# Designing a minibinder against a barrier-to-autointegration factor-like protein

The target is a barrier-to-autointegration factor-like protein from Polypteridae.

Target sequence: MSSTSQKHRDFVAEPMGDKPVTALSGIGEVLGKKLEEQGFDKAYVVLGQFLILRKDDDLFIDWLKDACGANSKQALLCYSCLKEWCDAFL

Starting minibinder: MQEELAKKYKEILDEKPDEVRDDLVEFIKERIKKAAKKKKSSSSDDDDDDDDDFDDLFDEDEIKDYIDEILKNPEALVAVMVQYERWQAAKKSQ

Backbone model:
Amino acid sequence: MSSTSQKHRDFVAEPMGDKPVTALSGIGEVLGKKLEEQGFDKAYVVLGQFLILRKDDDLFIDWLKDACGANSKQALLCYSCLKEWCDAFL
Amino acid sequence: MQEELAKKYKEILDEKPDEVRDDLVEFIKERIKKAAKKKKSSSSDDDDDDDDDFDDLFDEDEIKDYIDEILKNPEALVAVMVQYERWQAAKKSQ
């Protein structure tokens, strides 16, 4: 249950502001660059996609896999990061 | 930074709130339909038939309530409205 990374905890601890997409848990330099190429250069842009999909786990995870080639683990980490952020701030 | 965008989008929303909300309902439905079709279908035999089924799955009042709640937060407002503007721009540049 305490398998969340420091990256995850850092992201959900405060408003995301202008943080880069690589601040999201599960999104490193390779996936981040691919997301930037799709127009998703900031974490808040990815949040917008998450919110438009109404926070649906399956739809968001599948989208992320298609958009940047994330595997299931990476996509679940990103989803969980955004979900927890929203629970804390929305 | 984000505060400037939040001011911009708040002004746009306040200028035509009902129109923006109606557009956002359409946008959400369209994106969920597209994502759900992509996930479910590996072949496109009956693509057009599923639109009516997806419309029946949506409760527009529930979507409006969702929009009203998330847009109260300035970061969510910016996040959603950036996507909305991109969606509108893509429609115009067909």
């Amino acid at each position: 249950m305490s398998s969340t990374s420091q990256k995850h905890r850092d992201f959900v601890a405060e408003p995301m502001g202008d943080k880069p997409v690589t601040a999201l848990s599960g999104i490193g330099e390779v996936l981040g660059k691919k997301l930037e190429e799709q127009g998703f250069d900031k974490a808040y842009v990815v949040l917008g996609q998450f919110l438009i999909l109404r926070k649906d786990d399956d739809l968001f995870i599948d989208w992320l896999k298609d958009a940047c080639g994330a595997n299931s683990k990476q996509a679940l980490l990103c989803y969980s990061c955004l979900k927890e952020w929203c629970d804390a701030f929305l | 930074m984000q505060e400037e965008l939040a001011k911009k989008y708040k002004e746009i929303l306040d200028e035509k709130p009902d129109e923006v909300r109606d557009d956002l309902v359409e946008f959400i439905k369209e994106r969920i339909k597209k994502a759900a079709k992509k996930k479910k279908s590996s072949s496109s035999d009956d693509d057009d038939d599923d639109d009516d089924d997806f419309d029946d799955l949506f409760d527009e009042d529930e979507i409006k309530d969702y929009i009203d709640e998330i847009l109260k937060n300035p970061e969510a407002l910016v996040a959603v409205m950036v996507q909305y503007e991109r969606w509108q721009a893509a429609k115009k540049s067909q």

Every structure and binding effect described here is a computational prediction, not a measurement.

## Helices 5 and 2 against the target's nonpolar face

The first variant changes the binder's alanine 79 to glycine, in helix 5, where the methyl group rests on the target's Leu47. This is predicted to boost binding. Gly79 only grazes the target's Tyr44, Val45 and Gly48, but the binder's nearby Glu75 now packs against Met16 and Gly17. Removing the methyl may let the helix settle closer. This becomes the working design.

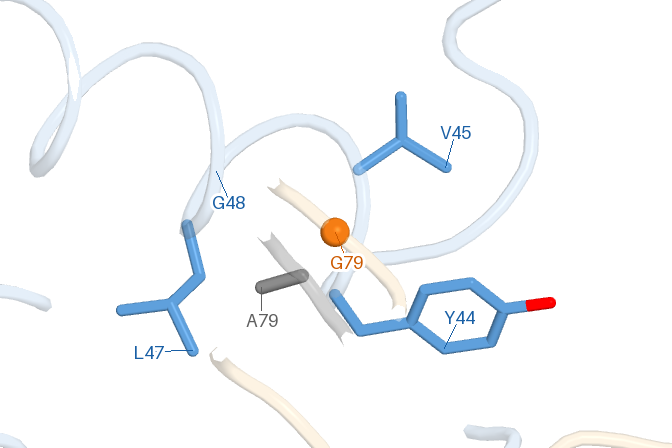
Alanine 79 to glycine near the target's Tyr44, Val45, Leu47 and Gly48, with the old side chain gray, the new one orange and target residues blue. The close-ups each come from a single predicted structure, whose polar contacts are dashed; the description keeps to bonds found in a majority of the models.

In helix 2, the binder's Arg31 lies against the target's Ile52 and hydrogen-bonds to Gln49. Changing arginine 31 to lysine is expected neither to help nor to hurt. Lysine keeps the packing without the hydrogen bond, suggesting that the bond adds little. Arginine stays.

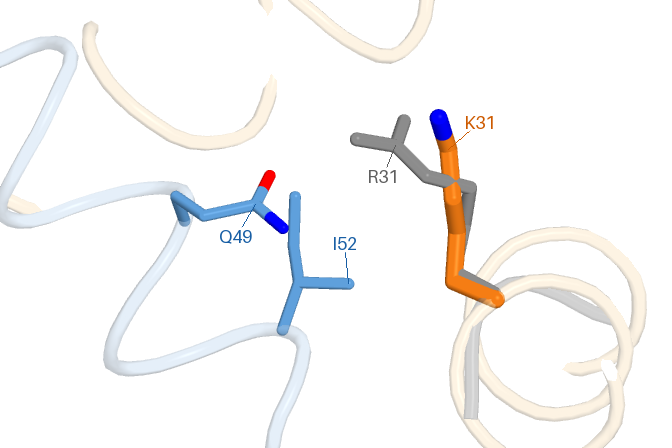
Arginine 31 to lysine, beside the target's Gln49 and Ile52.

Next come phenylalanine 27 to methionine, lysine 39 to arginine and glutamine 83 to leucine. On the target, the phenylalanine touches Ile52 and the lysine pairs with Asp62. The glutamine sits among Phe40, Val45, Gln49 and Ile52, hydrogen-bonding to the Val45 backbone.

The trio outperforms the working design in silico, and all three changes carry forward. Met27 keeps the same partner, while Arg39 forms salt bridges with both Asp58 and Asp62 and touches the target's Leu59. Leu83 gives up the hydrogen bond but fills the same largely nonpolar patch and adds the target's Gly48. Better charge pairing and hydrophobic burial are both plausible causes, though no change can be credited alone.

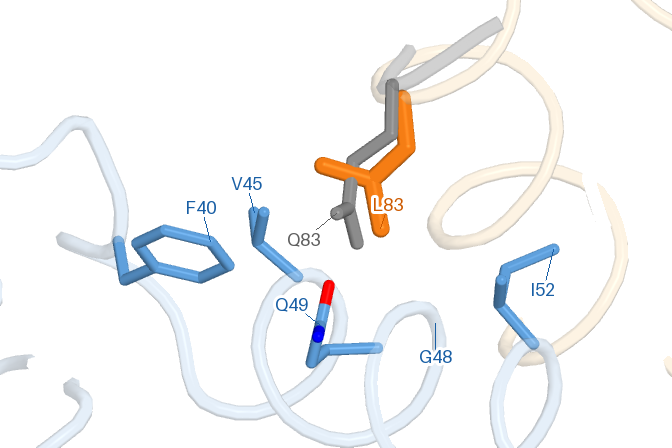
Glutamine 83 to leucine, among the target's Phe40, Val45, Gly48, Gln49 and Ile52.

The binder's Ala35 sits against the target's Leu59. Changing alanine 35 to glutamine is computed to be neutral. The longer side chain also reaches the target's Trp63, to no evident advantage, so alanine remains.

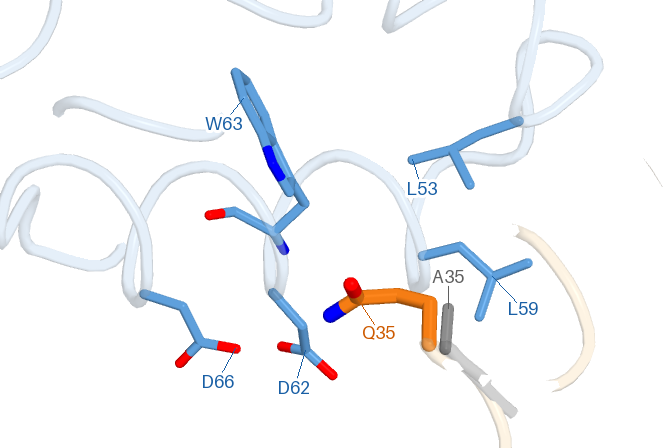
Alanine 35 to glutamine, near the target's Leu59 and Trp63.

Back in helix 5, leucine 83 to phenylalanine replaces the side chain nestled among the target's Phe40, Val45, Gly48, Gln49 and Ile52. The change is predicted to diminish binding, and leucine is kept. The ring touches the same residues, but the binder's Arg86 stops packing on the target's Gly39. A rigid aromatic group may fit this patch less comfortably.

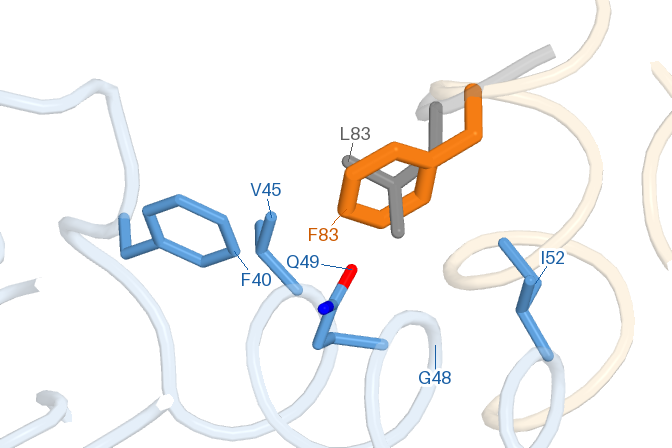
Leucine 83 to phenylalanine, with the target's Phe40, Val45, Gly48, Gln49 and Ile52.

Another variant combines alanine 36 to glutamate, alanine 76 to leucine and arginine 86 to valine. Ala36 just brushes the target's Leu59, Ala76 is in faint contact with Leu47, Leu51 and Leu90, and Arg86 hydrogen-bonds to the Gly39 backbone.

The set is computed to be strongly unfavorable and is dropped. Glu36 packs on the target's Leu59 and Leu76 on Leu51 and Leu90, but Val86 has no lasting contact, and the binder's Glu75 lets go of Met16. Crowding at position 76 or the lost arginine could each unsettle helix 5.

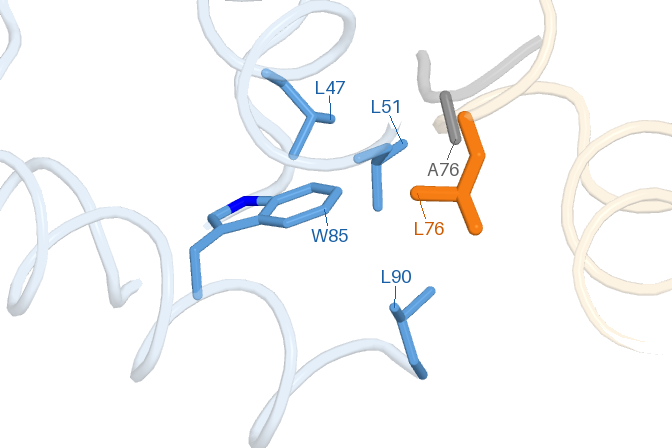
Alanine 76 to leucine, near the target's Leu47, Leu51, Trp85 and Leu90.

The binder's Val78 leans on the target's Tyr44. Changing valine 78 to threonine leaves predicted binding about level. Threonine has a similar branched shape and keeps the contact, so a hydroxyl seems tolerable here. It is not adopted.

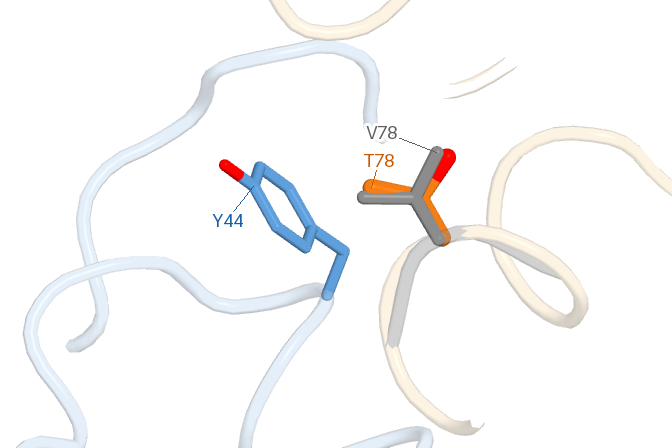
Valine 78 to threonine, against the target's Tyr44.

## Helix 4 and the target's Leu51 to Lys55 stretch

Isoleucine 63 to tryptophan, tyrosine 66 to phenylalanine and valine 78 to isoleucine arrive together. The binder's Ile63 skims the target's Arg54 and Val78 touches Tyr44, while Tyr66 packs on Leu51 and Arg54 and hydrogen-bonds to the Leu51 backbone.

This variant underperforms by a wide margin in silico and is set aside. Ile78 still meets Tyr44, but Phe66 has no hydroxyl to make the hydrogen bond. Trp63 reaches the target's Ile52 and Lys55, and the binder's Ile28 and Ile32 lose Arg54. The missing bond, the added bulk or both may be responsible.

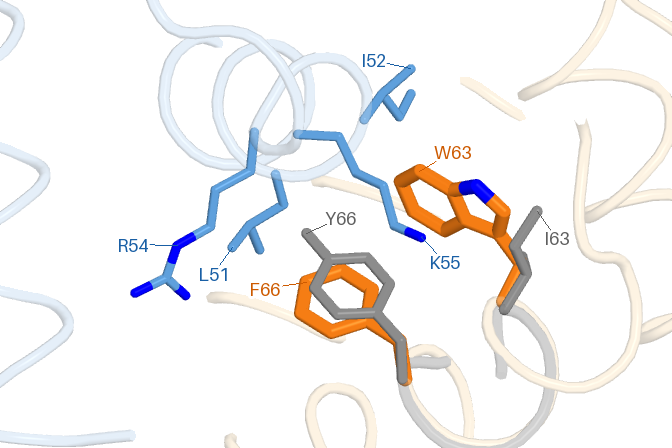
Tyrosine 66 to phenylalanine and isoleucine 63 to tryptophan, around the target's Leu51, Ile52, Arg54 and Lys55.

The next changes are lysine 38 to tyrosine, isoleucine 70 to glutamate and arginine 86 to alanine. The original residues respectively pair with the target's Asp66, cover Leu51 and bond to the Gly39 backbone. Together the changes are expected to hurt binding, and none is kept. Tyr38 hydrogen-bonds to Asp66, Glu70 trades Leu51 for a salt bridge with the target's Lys55, and Ala86 falls out of reach. The new polar contacts probably do not repay the losses.

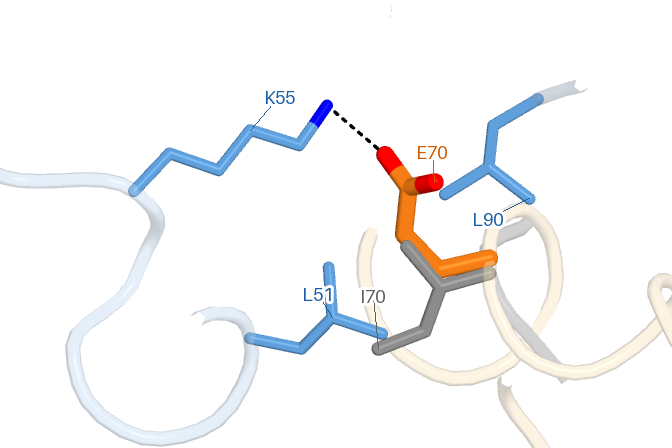
Isoleucine 70 to glutamate, near the target's Leu51, Lys55 and Leu90.

## The binder's loop after helix 2

The binder's Asp46 makes no steady contact with the target. Changing aspartate 46 to leucine has no clear effect in silico. The leucine finds no partner either, and is not retained.

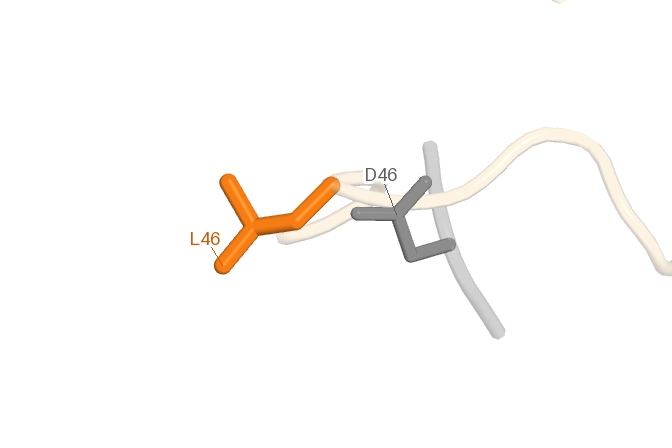
Aspartate 46 to leucine, with no target residue nearby.

Serine 42 to lysine alters another binder loop position that stays off the target. Predicted binding is essentially unchanged, probably because the new charge is also too distant to matter. Serine stays.

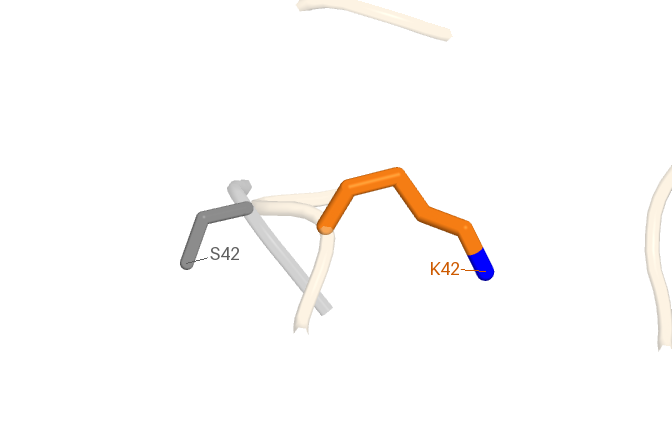
Serine 42 to lysine, away from the target.

## The central face and the helices around it

Glycine 79 to leucine adds a side chain where the binder lightly touches the target's Tyr44, Val45 and Gly48. It is predicted to diminish binding sharply. Leu79 packs on the target's Tyr44, Leu47 and Leu51, yet the binder's Gln2 loses Gly17, Asp18 and Tyr44. The leucine likely acts as a wedge: even a hydrophobic match needs room. Glycine remains.

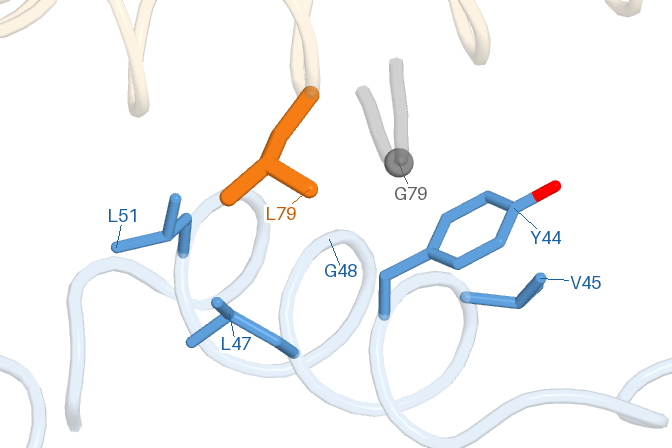
Glycine 79 to leucine, facing the target's Tyr44, Val45, Leu47, Gly48 and Leu51.

Leucine 24 to isoleucine, isoleucine 28 to arginine and tyrosine 84 to leucine follow. Of these binder residues, only Ile28 holds steady contacts, with the target's Ile52 and Arg54. The combination is computed to be highly unfavorable and is discarded.

Ile24 grazes the target's Ile52, and Leu84 stays clear. Arg28 packs on Ile52 and bonds to its backbone but leaves Arg54, perhaps repelled by the like charge. The other two changes could also disturb the binder's own fold.

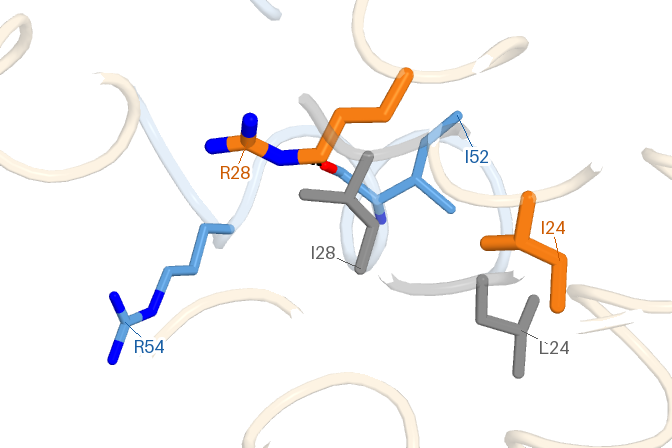
Isoleucine 28 to arginine and leucine 24 to isoleucine, near the target's Ile52 and Arg54.

In helix 3, the binder's Phe54 has no regular partner on the target. Changing phenylalanine 54 to tyrosine is computed to make little difference. The tyrosine also stays outside the interface, and the working design stands.

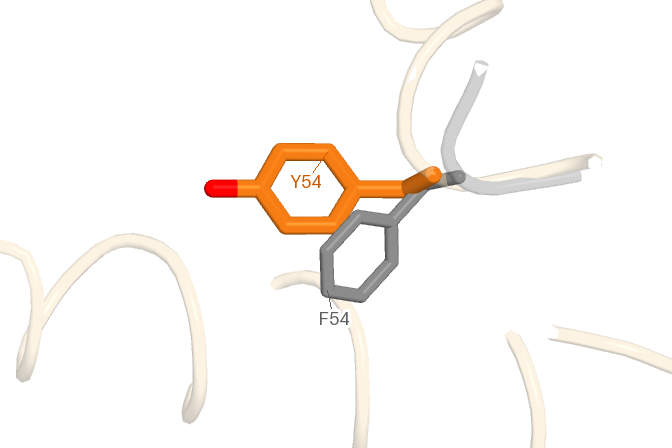
Phenylalanine 54 to tyrosine, with no target residue close by.

One variant changes leucine 5, glycine 79 and valine 80 all to tyrosine. The binder's Leu5 brushes the target's Tyr44, Gly79 lies just off Tyr44, Val45 and Gly48, and Val80 packs on Leu51. This is expected to hurt binding badly, so it goes no further.

Tyr5 remains marginal. Tyr79 presses on the target's Tyr44, Leu47, Leu51 and Trp85, while Tyr80 bonds to the Leu51 backbone and reaches Ile52. The binder's Gln2 loses the same contacts as with leucine at 79, suggesting another wedge, although the other tyrosines may contribute.

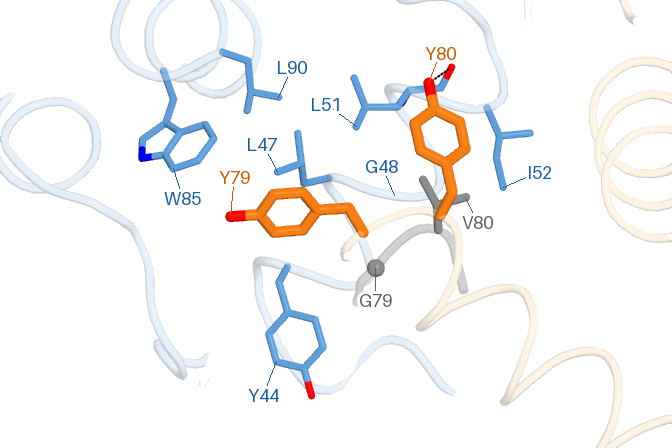
Glycine 79 and valine 80 to tyrosine, facing the target's Tyr44, Leu47, Leu51, Ile52 and Trp85.

## The acidic patch and the rim near helix 1

Leucine 5 to tryptophan, arginine 39 to histidine and isoleucine 70 to aspartate come as a set. The binder's Leu5 skims the target's Tyr44, Arg39 bridges Asp58 and Asp62, and Ile70 covers Leu51. In silico, the variant underperforms severely and is not kept.

Trp5 has no stable contact, and His39 replaces the salt bridges with a hydrogen bond to Asp62. Asp70 leaves Leu51 for the target's Lys55 and Leu90. A mostly neutral histidine likely suits the acidic patch poorly, and the lost hydrophobic cover may add to the cost.

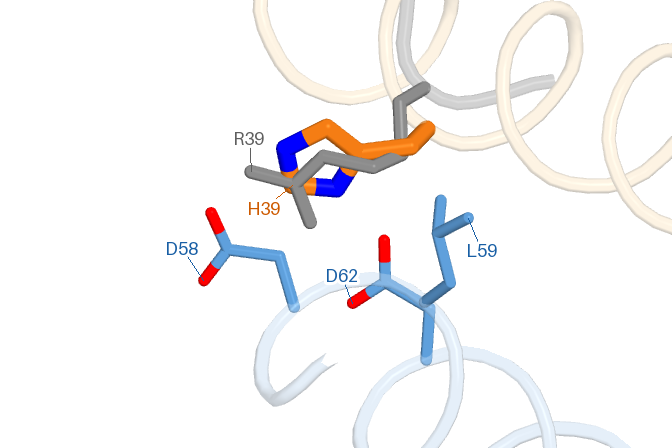
Arginine 39 to histidine, beside the target's Asp58, Leu59 and Asp62.

The next variant carries glutamine 2 to glutamate, leucine 5 to isoleucine and arginine 86 to tryptophan. The binder's Gln2 touches the target's Gly17 and Tyr44 and makes a backbone hydrogen bond with Asp18. Leu5 grazes Tyr44, and Arg86 bonds to Gly39.

The net effect is predicted to be neutral, so the working design is unchanged. Glu2 loses its contacts and sits near the like-charged Asp18, Ile5 still grazes Tyr44, and Trp86 spreads over the target's Gly39, Phe40 and Val45. Gains and losses may cancel.

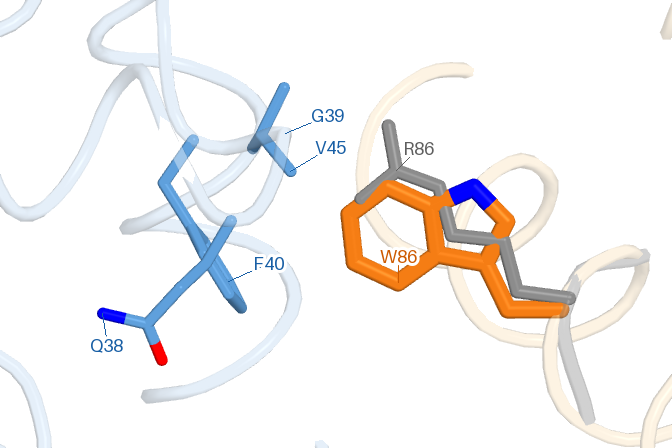
Arginine 86 to tryptophan, near the target's Gln38, Gly39, Phe40 and Val45.

Glutamine 2 to leucine replaces the binder residue touching the target's Gly17, Asp18 and Tyr44. The variant performs on a par with the working design in silico. Leucine preserves these contacts, including the backbone hydrogen bond, so the side-chain amide appears dispensable. Glutamine is nonetheless retained.

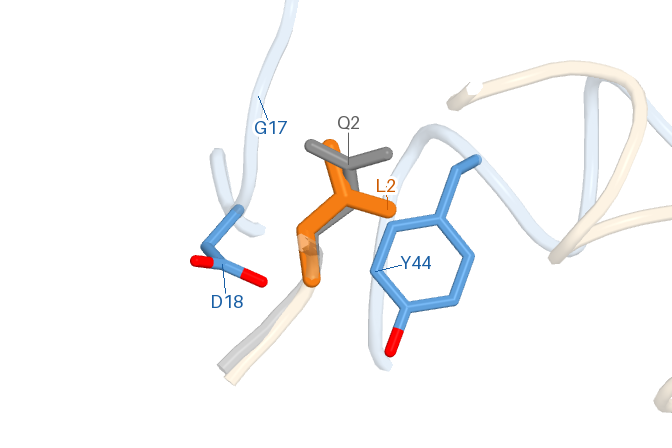
Glutamine 2 to leucine, with the target's Gly17, Asp18 and Tyr44.

## What this target wants from a binder

The best design carries Met27, Arg39, Gly79 and Leu83. It outperforms the starting design in silico, and its interface is modelled with confidence.

Final sequence: MQEELAKKYKEILDEKPDEVRDDLVEMIKERIKKAAKKRKSSSSDDDDDDDDDFDDLFDEDEIKDYIDEILKNPEALVGVMVLYERWQAAKKSQ

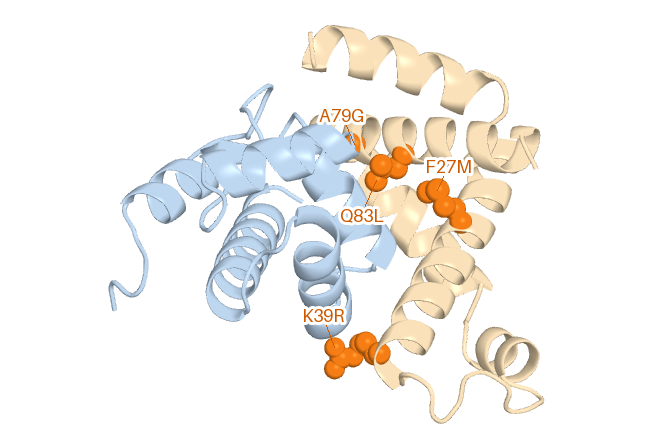
The final complex, with the target pale blue, the binder pale orange and side chains that differ from the start as orange spheres.

The predictions favor a close fit of helix 5 against the target's nonpolar face from Tyr44 to Ile52. The clearest preferences are glycine over alanine or leucine at binder position 79, and leucine over phenylalanine at 83. Alongside them, the binder's Glu75 bonds to the backbone of the target's Met16 and Gly17.

Evidence from combined changes is less certain. It favors nonpolar side chains at binder positions 27 and 28 against the target's Ile52, and at 70 and 80 against Leu51, with the hydroxyl of Tyr66 bonding to the Leu51 backbone. It also favors positive charges at binder positions 38 and 39, facing the target's Asp58, Asp62 and Asp66, and a side chain at 86 large enough to reach Gly39.

Binder positions 2, 31, 35 and 78 tolerate the single changes tried, as do the non-contacting 42, 46 and 54. The predictions chiefly warn against bulk at 79, and more tentatively against crowding 63 or 76 and putting charges at 28 or 70.